Side-chain edits in a minibinder against a DUF4279 domain-containing protein

The chemical problem at this site is to cover a surface where aromatic, acidic and basic side chains lie close together. The target, a DUF4279 domain-containing protein from an Alphaproteobacteria bacterium, presents these groups on β-strands bordered by loops. A binder has to bury nonpolar surface there without depriving the neighbouring polar groups of partners.

Target sequence: MTRSTEAPPRTTAFATLRFSGDRLDPDRVTAILGVQPTKAYRKGECYLAGPRAGYVTGRTGVWVLATDSVVDNAELDPHLEHLVNLILAGPERLKQLHELMSRNGVKADVSCFWRGRPGTRPPSIPAKVISRLNQLPAEIETDFEVDEA

The starting design is a helical minibinder of 69 residues: MSYKEKRKELRKVAKSATSLEELKEAVRERKDIIEPDDIDYIVFWAKQTPEGRKFAEGLKEKLLEALQE

All structures and binding outcomes described here come from computation, and none has been measured. Each variant is made from, and compared with, the best design so far, called the incumbent. Edits always refer to binder residues.

Variant 1. Q48→M leaves predicted binding about the same. Binder Q48, in helix 3, lies against target R115 and hydrogen-bonds to it through both side chain and backbone. Methionine keeps the packing but loses those bonds, while binder W45 gains contact with target E145. The glutamine's hydrogen bonds thus appear dispensable, and the incumbent is unchanged.

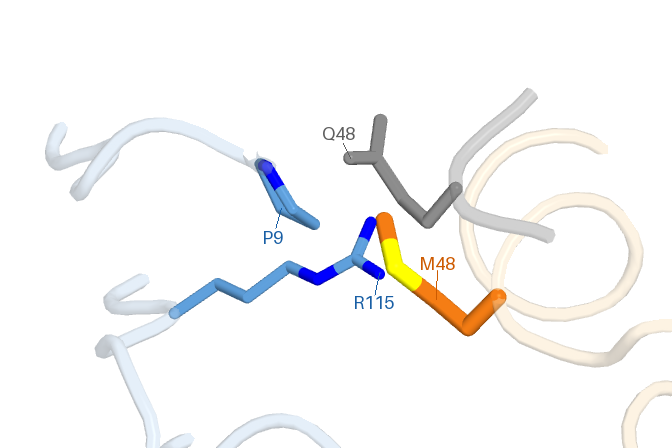
Q48→M beside target P9 and R115, with the old side chain in gray, the new one in orange and target residues in blue. Each close-up shows one of several predicted models, with close polar atoms joined by dashes; only those that persist from model to model count as bonds in the text.

Variant 2. K31→F is predicted to weaken binding. Binder K31 sits in the loop before helix 3 and only grazes target R59. With phenylalanine, the model cannot place the binder reliably. So marginal a contact does not explain the loss, although an aromatic ring may be ill suited to an exposed loop. The edit is dropped.

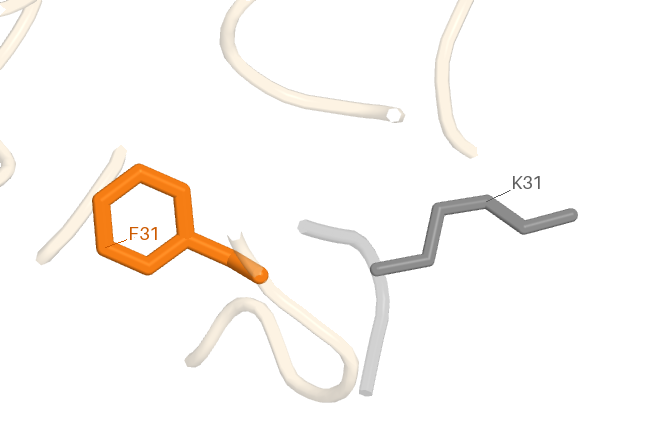
K31→F, with the variant laid onto the earlier design's pose and no target residue close enough to be drawn.

Variant 3. E35→G is predicted to impair binding. Binder E35, in the same loop, hydrogen-bonds to target Y41 and to the backbone of target R59 and T60, resting against both of the latter. Glycine has no side chain to make these bonds and also loosens the backbone. Either effect could explain why no dependable binding geometry emerges, and E35 stays.

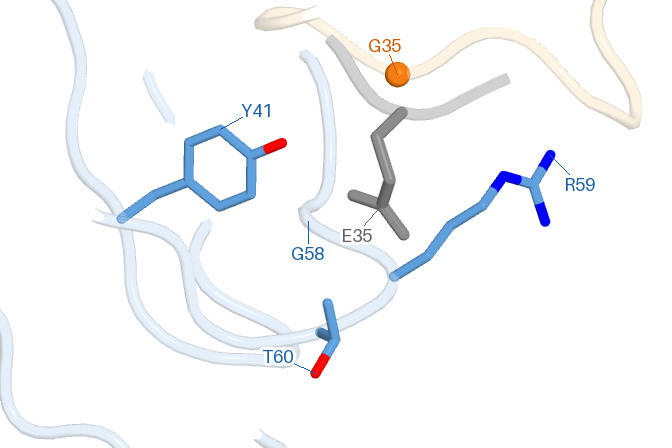
E35→G with target Y41, G58, R59 and T60.

Variant 4. E35→D is about level with the incumbent by the score. The shorter acid still hydrogen-bonds to target Y41 and the R59 backbone, but no longer reaches T60. Nearby, binder D37 gives up a hydrogen bond to target Y41 and gains a salt bridge with target K39. The carboxylate seems to matter more than its exact reach. With nothing gained overall, glutamate is retained.

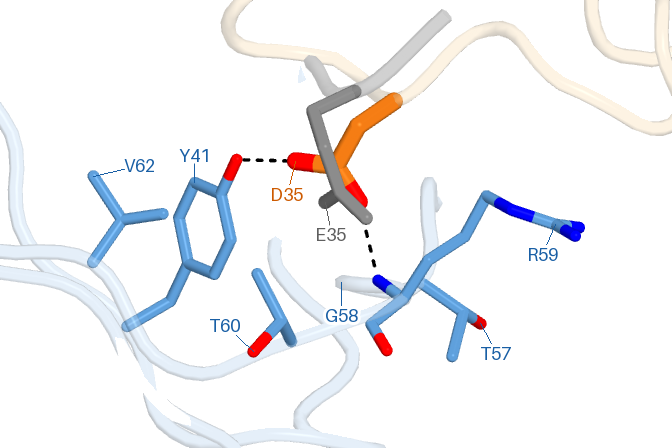
E35→D with target Y41, R59, T60 and V62.

Variant 5. With E35→L, the design is predicted to bind more weakly. Leucine has roughly the bulk of glutamate, but cannot accept hydrogen bonds from target Y41 or the backbone at R59 and T60. The binder's placement becomes uncertain. Alongside the glycine and aspartate results, this suggests that filling the space is insufficient without a polar partner for these groups. The edit is discarded.

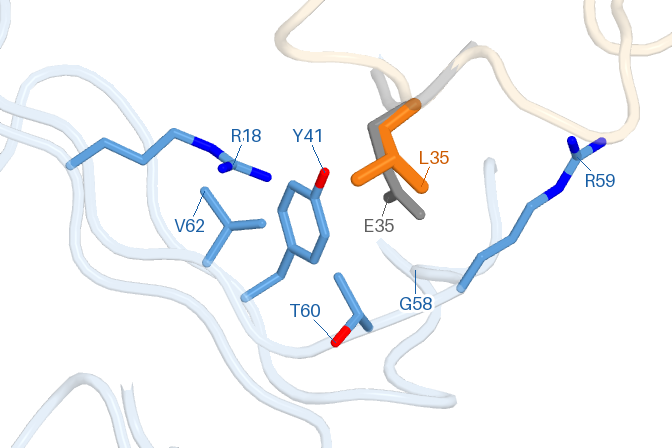
E35→L with target R18, Y41, R59 and T60.

Variant 6. R53→P makes no appreciable difference to predicted binding. Binder R53, in helix 4, forms a salt bridge with E6 near the target's N-terminus, whereas proline merely brushes target P8. Binder R7 also picks up contact with target E141. An ion pair at the rim probably contributes little because water competes for both charges. R53 remains.

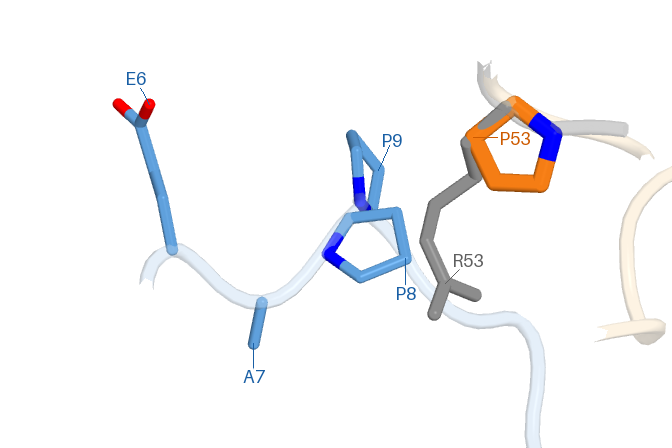
R53→P with target E6, A7, P8 and P9.

Variant 7. After F44→G, the modelled interface is about as good as before. Binder F44, in helix 3, lies against target F14 and F113, and glycine makes no persistent contact. Elsewhere, binder K4 meets target E139 and binder L64 meets target A53. These additions may compensate, but the contacts do not really explain why losing an aromatic ring costs so little. F44 is kept.

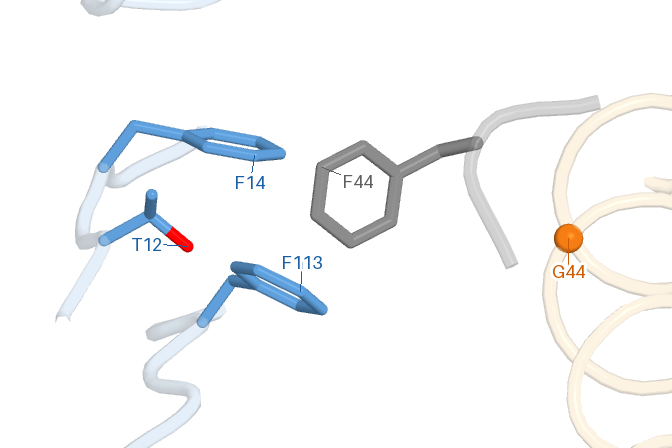
F44→G with target T12, F14 and F113.

Variant 8. L64→V is predicted to strengthen binding. In helix 5, binder L64 touches target A49, whereas valine contacts A49, A53 and V56. Binder P36 additionally reaches target T57, and binder D37 reaches target K39. The likely benefit is a better fit against this patch of small nonpolar side chains, perhaps with closer seating of the binder nearby. This variant becomes the incumbent.

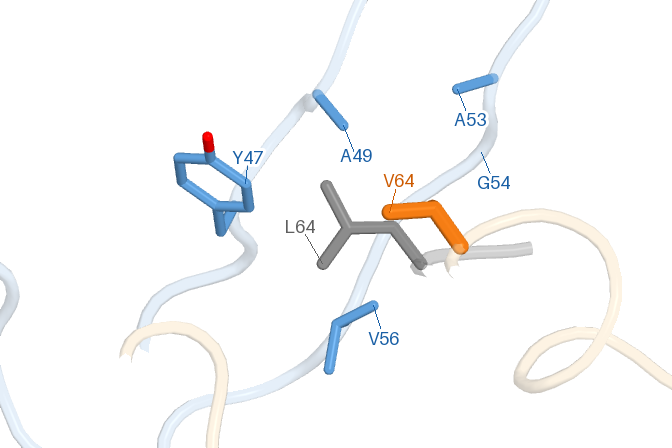
L64→V with target Y47, A49, A53 and V56.

Variant 9. E61→A and L67→R together are predicted to impair binding greatly. Both lie in helix 5, where binder E61 rests on target A53 and binder L67 on target V56. The pair removes an acid and puts a positive charge against a nonpolar side chain, and no credible complex results. Either edit could be responsible, and neither is carried forward.

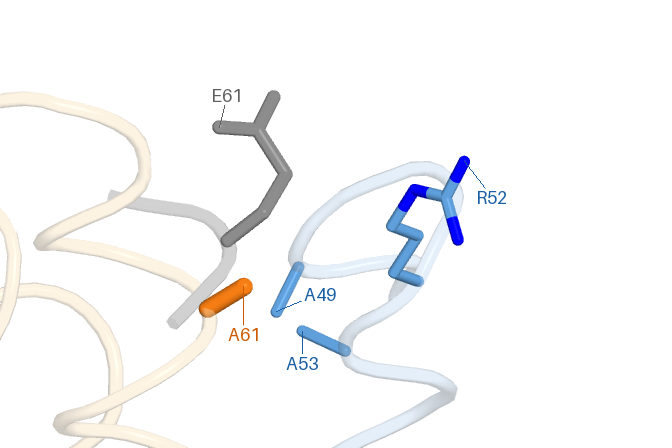
E61→A with target A49, R52 and A53.

Variant 10. E35→H combined with Q68→I is far inferior by the score. Binder E35 had hydrogen-bonded to target Y41 and the backbone of R59 and T60. Binder Q68, at the end of helix 5, had touched target G54 and hydrogen-bonded to the backbone of target Y55. Histidine is a poor mimic of a carboxylate, and isoleucine has no polar group. The model finds no settled arrangement, and the loss cannot be divided between the edits. Both are dropped.

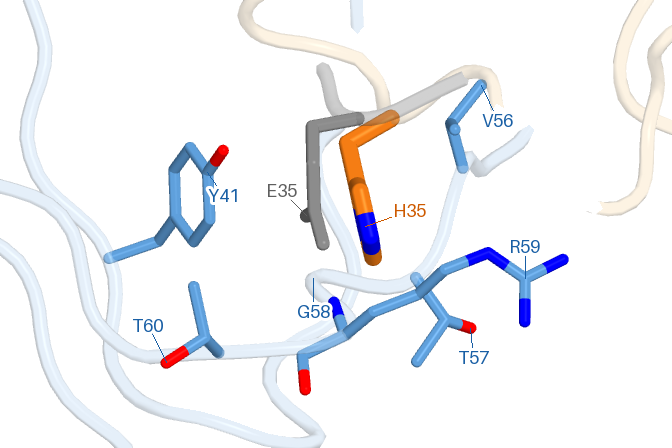
E35→H, with the variant laid onto the earlier design's pose, beside target Y41, G58, R59 and T60.

Variant 11. With Q68→V alone, the modelled interface deteriorates. Valine lacks the amide through which binder Q68 engages the backbone of target Y55, and is too short to reproduce its reach toward target G54. The docking is again uncertain. The lost hydrogen bond is a plausible cause, though β-branched residues also favor helices less than glutamine does. Q68 stays.

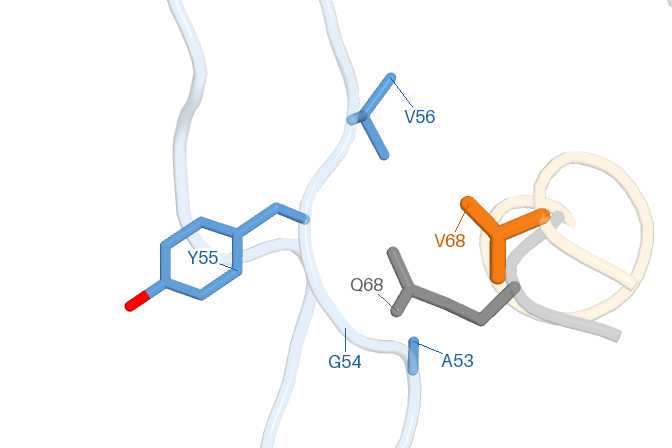
Q68→V with target A53, G54, Y55 and V56.

Variant 12. D40→A is predicted to weaken binding. Binder D40, in helix 3, forms a salt bridge with target K39. Alanine cannot do so, and the variant has no well-defined bound position. Unlike the peripheral ion pair of binder R53, this one adjoins the contacts made by binder residues 35 to 37, which may be why it matters more. The aspartate is retained.

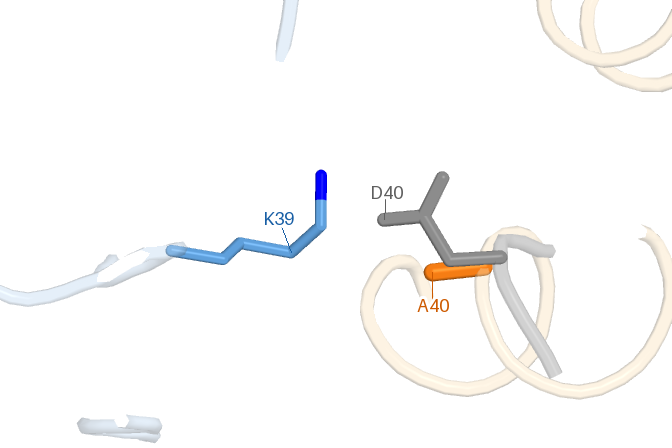
D40→A with target K39.

Variant 13. With Y41→W and Q48→M, both in helix 3, the design is predicted to bind much more tightly. Binder Y41 had lain against target F113 and hydrogen-bonded to target D143. Tryptophan instead covers target F14 and T16, while binder W45 now supplies a hydrogen bond to D143. Binder M48 contacts both F113 and R115 on the target and keeps the backbone hydrogen bond to R115. Salt bridges appear from binder R11 to target E141 and from binder D37 to target K39, although D37 loses contacts with target Y41 and V62, and binder V64 leaves target A49.

The pair seems to cover more of the strands' nonpolar surface while leaving D143 a partner. Q48→M was neutral in variant 1, but that was in a different background and tryptophan is not tested alone, so the gain belongs to the combination. Both edits enter the incumbent.

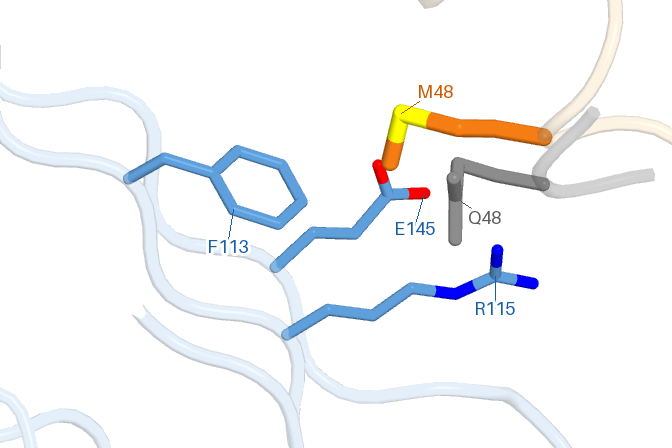
Q48→M with target F113, R115 and E145.

Variant 14. V64→F is predicted to improve binding. In the incumbent, binder V64 touches target A53 and V56, whereas phenylalanine spans A49 and V56. Binder K60 loses its contacts with target A49, but binder E61 gains target G50 and P51, and binder D37 regains target V62. Since valine outperformed leucine earlier, size alone is an unlikely explanation. Both favorable replacements reach V56, which suggests that position on this patch counts for more. F64 is carried forward.

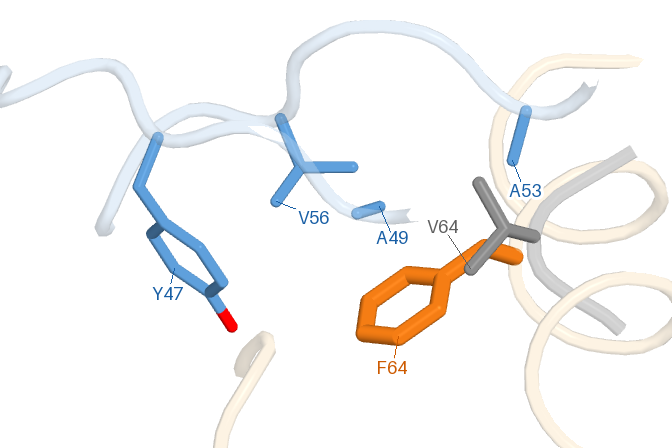
V64→F with target Y47, A49, A53 and V56.

Variant 15. With K54→P, the modelled interface deteriorates sharply. Neither lysine nor proline at this helix 4 position makes a lasting target contact, yet the binder shifts on the target. In helix 1, binder R11 loses its salt bridge with target E141, binder Y3 leaves target D109, and binder R7 approaches the like-charged target R18. New polar contacts to target R18 and E139 do not make up for this. Proline probably distorts the helix here, although it was tolerated at position 53 in an earlier background. The edit is discarded.

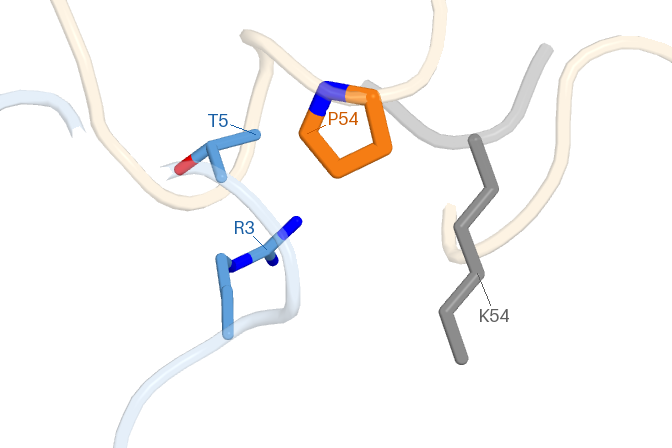
K54→P with target R3 and T5.

Variant 16. E61→Q is predicted to weaken binding greatly. Binder E61 now nestles against the target loop from G50 to A53, hydrogen-bonding to the backbone of R52 and A53 and forming a salt bridge with R52. Glutamine retains only packing against R52, and the distant salt bridge from binder R11 to target E141 also disappears. The two side chains are almost identical in shape, so the negative charge is probably what holds this loop. That would also fit variant 9, without settling its cause. E61 stays.

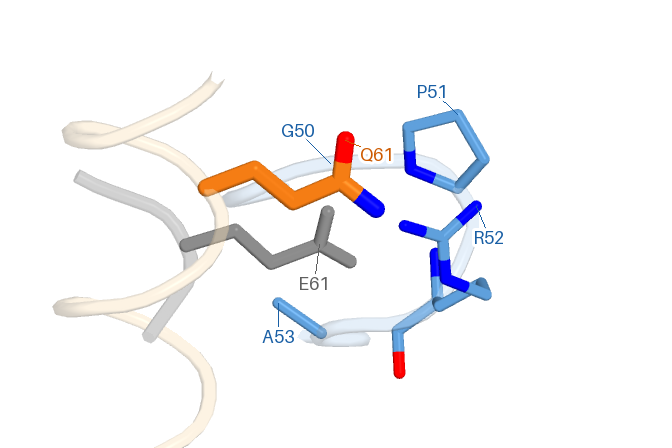
E61→Q with target G50, P51, R52 and A53.

Variant 17. E35→V is far inferior by the score. Valine cannot replace the hydrogen bonds from binder E35 to target Y41 and the backbone of R59 and T60, and no trustworthy placement is found. As with glycine and leucine, the missing carboxylate is the simplest explanation. The incumbent stands.

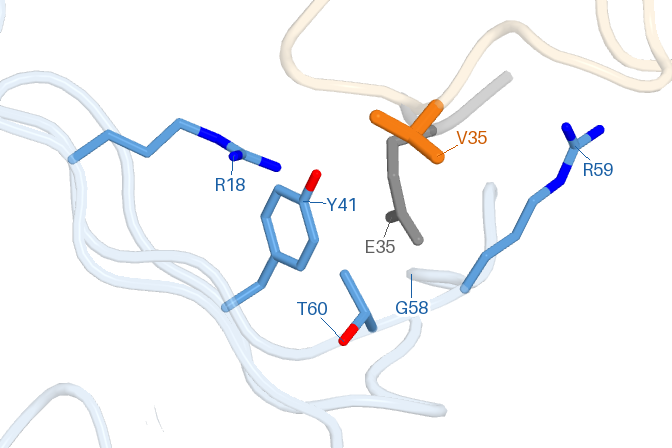
E35→V with target R18, Y41, R59 and T60.

Variant 18. P50→V leaves the modelled interface essentially unchanged. Neither residue at this helix 4 position contacts the target consistently, so the edit has little to add or remove. Proline is kept.

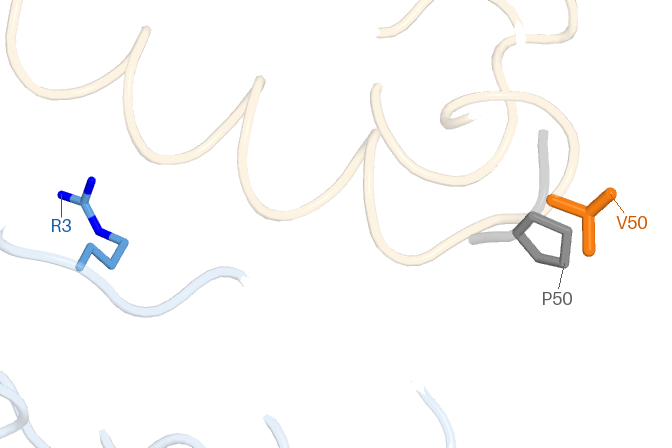
P50→V with target R3.

The best design overall is variant 14, which carries Y41→W, Q48→M and L64→F, the last reached by way of valine. It is predicted to bind much more tightly than the starting design, and its interface is modelled with confidence.

Final sequence: MSYKEKRKELRKVAKSATSLEELKEAVRERKDIIEPDDIDWIVFWAKMTPEGRKFAEGLKEKLFEALQE

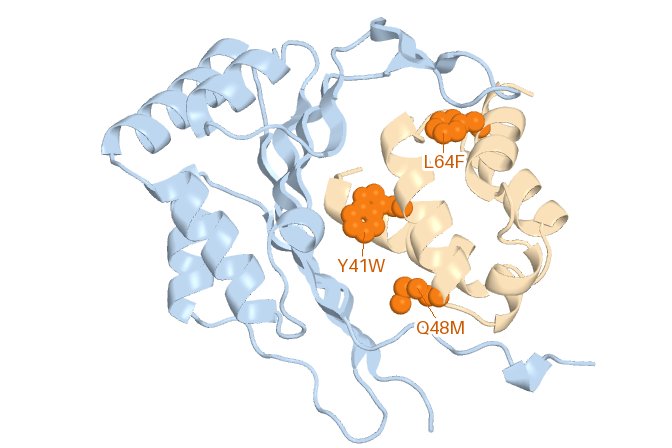
The whole final complex, with the target in pale blue, the binder in pale orange and the side chains that differ from the start as orange spheres.

Against this target, the predictions favor nonpolar coverage flanked by well-placed acids. Binder position 35 needs a carboxylate, glutamate or aspartate, for target Y41 and the backbone around R59. Position 40 favors aspartate opposite target K39, and position 61 favors glutamate against the loop bearing target R52. Glutamine at 68 suits the backbone of target Y55.

For packing, the predictions favor tryptophan at binder position 41 together with methionine at 48, covering target F14, T16, F113 and R115. Position 64 does best with a hydrophobic side chain that reaches target V56, with phenylalanine ahead of valine. Basic residues in helix 1 pair with target E141, D143 and E145 in the final model, but are not tested by any edit. Positions 44, 50 and 53 each tolerate the one replacement tried.

The changes to avoid are removal of the acids at 35, 40 or 61, valine at 68, phenylalanine at 31 and proline at 54. The last two show that a residue with little or no target contact can still affect predicted binding.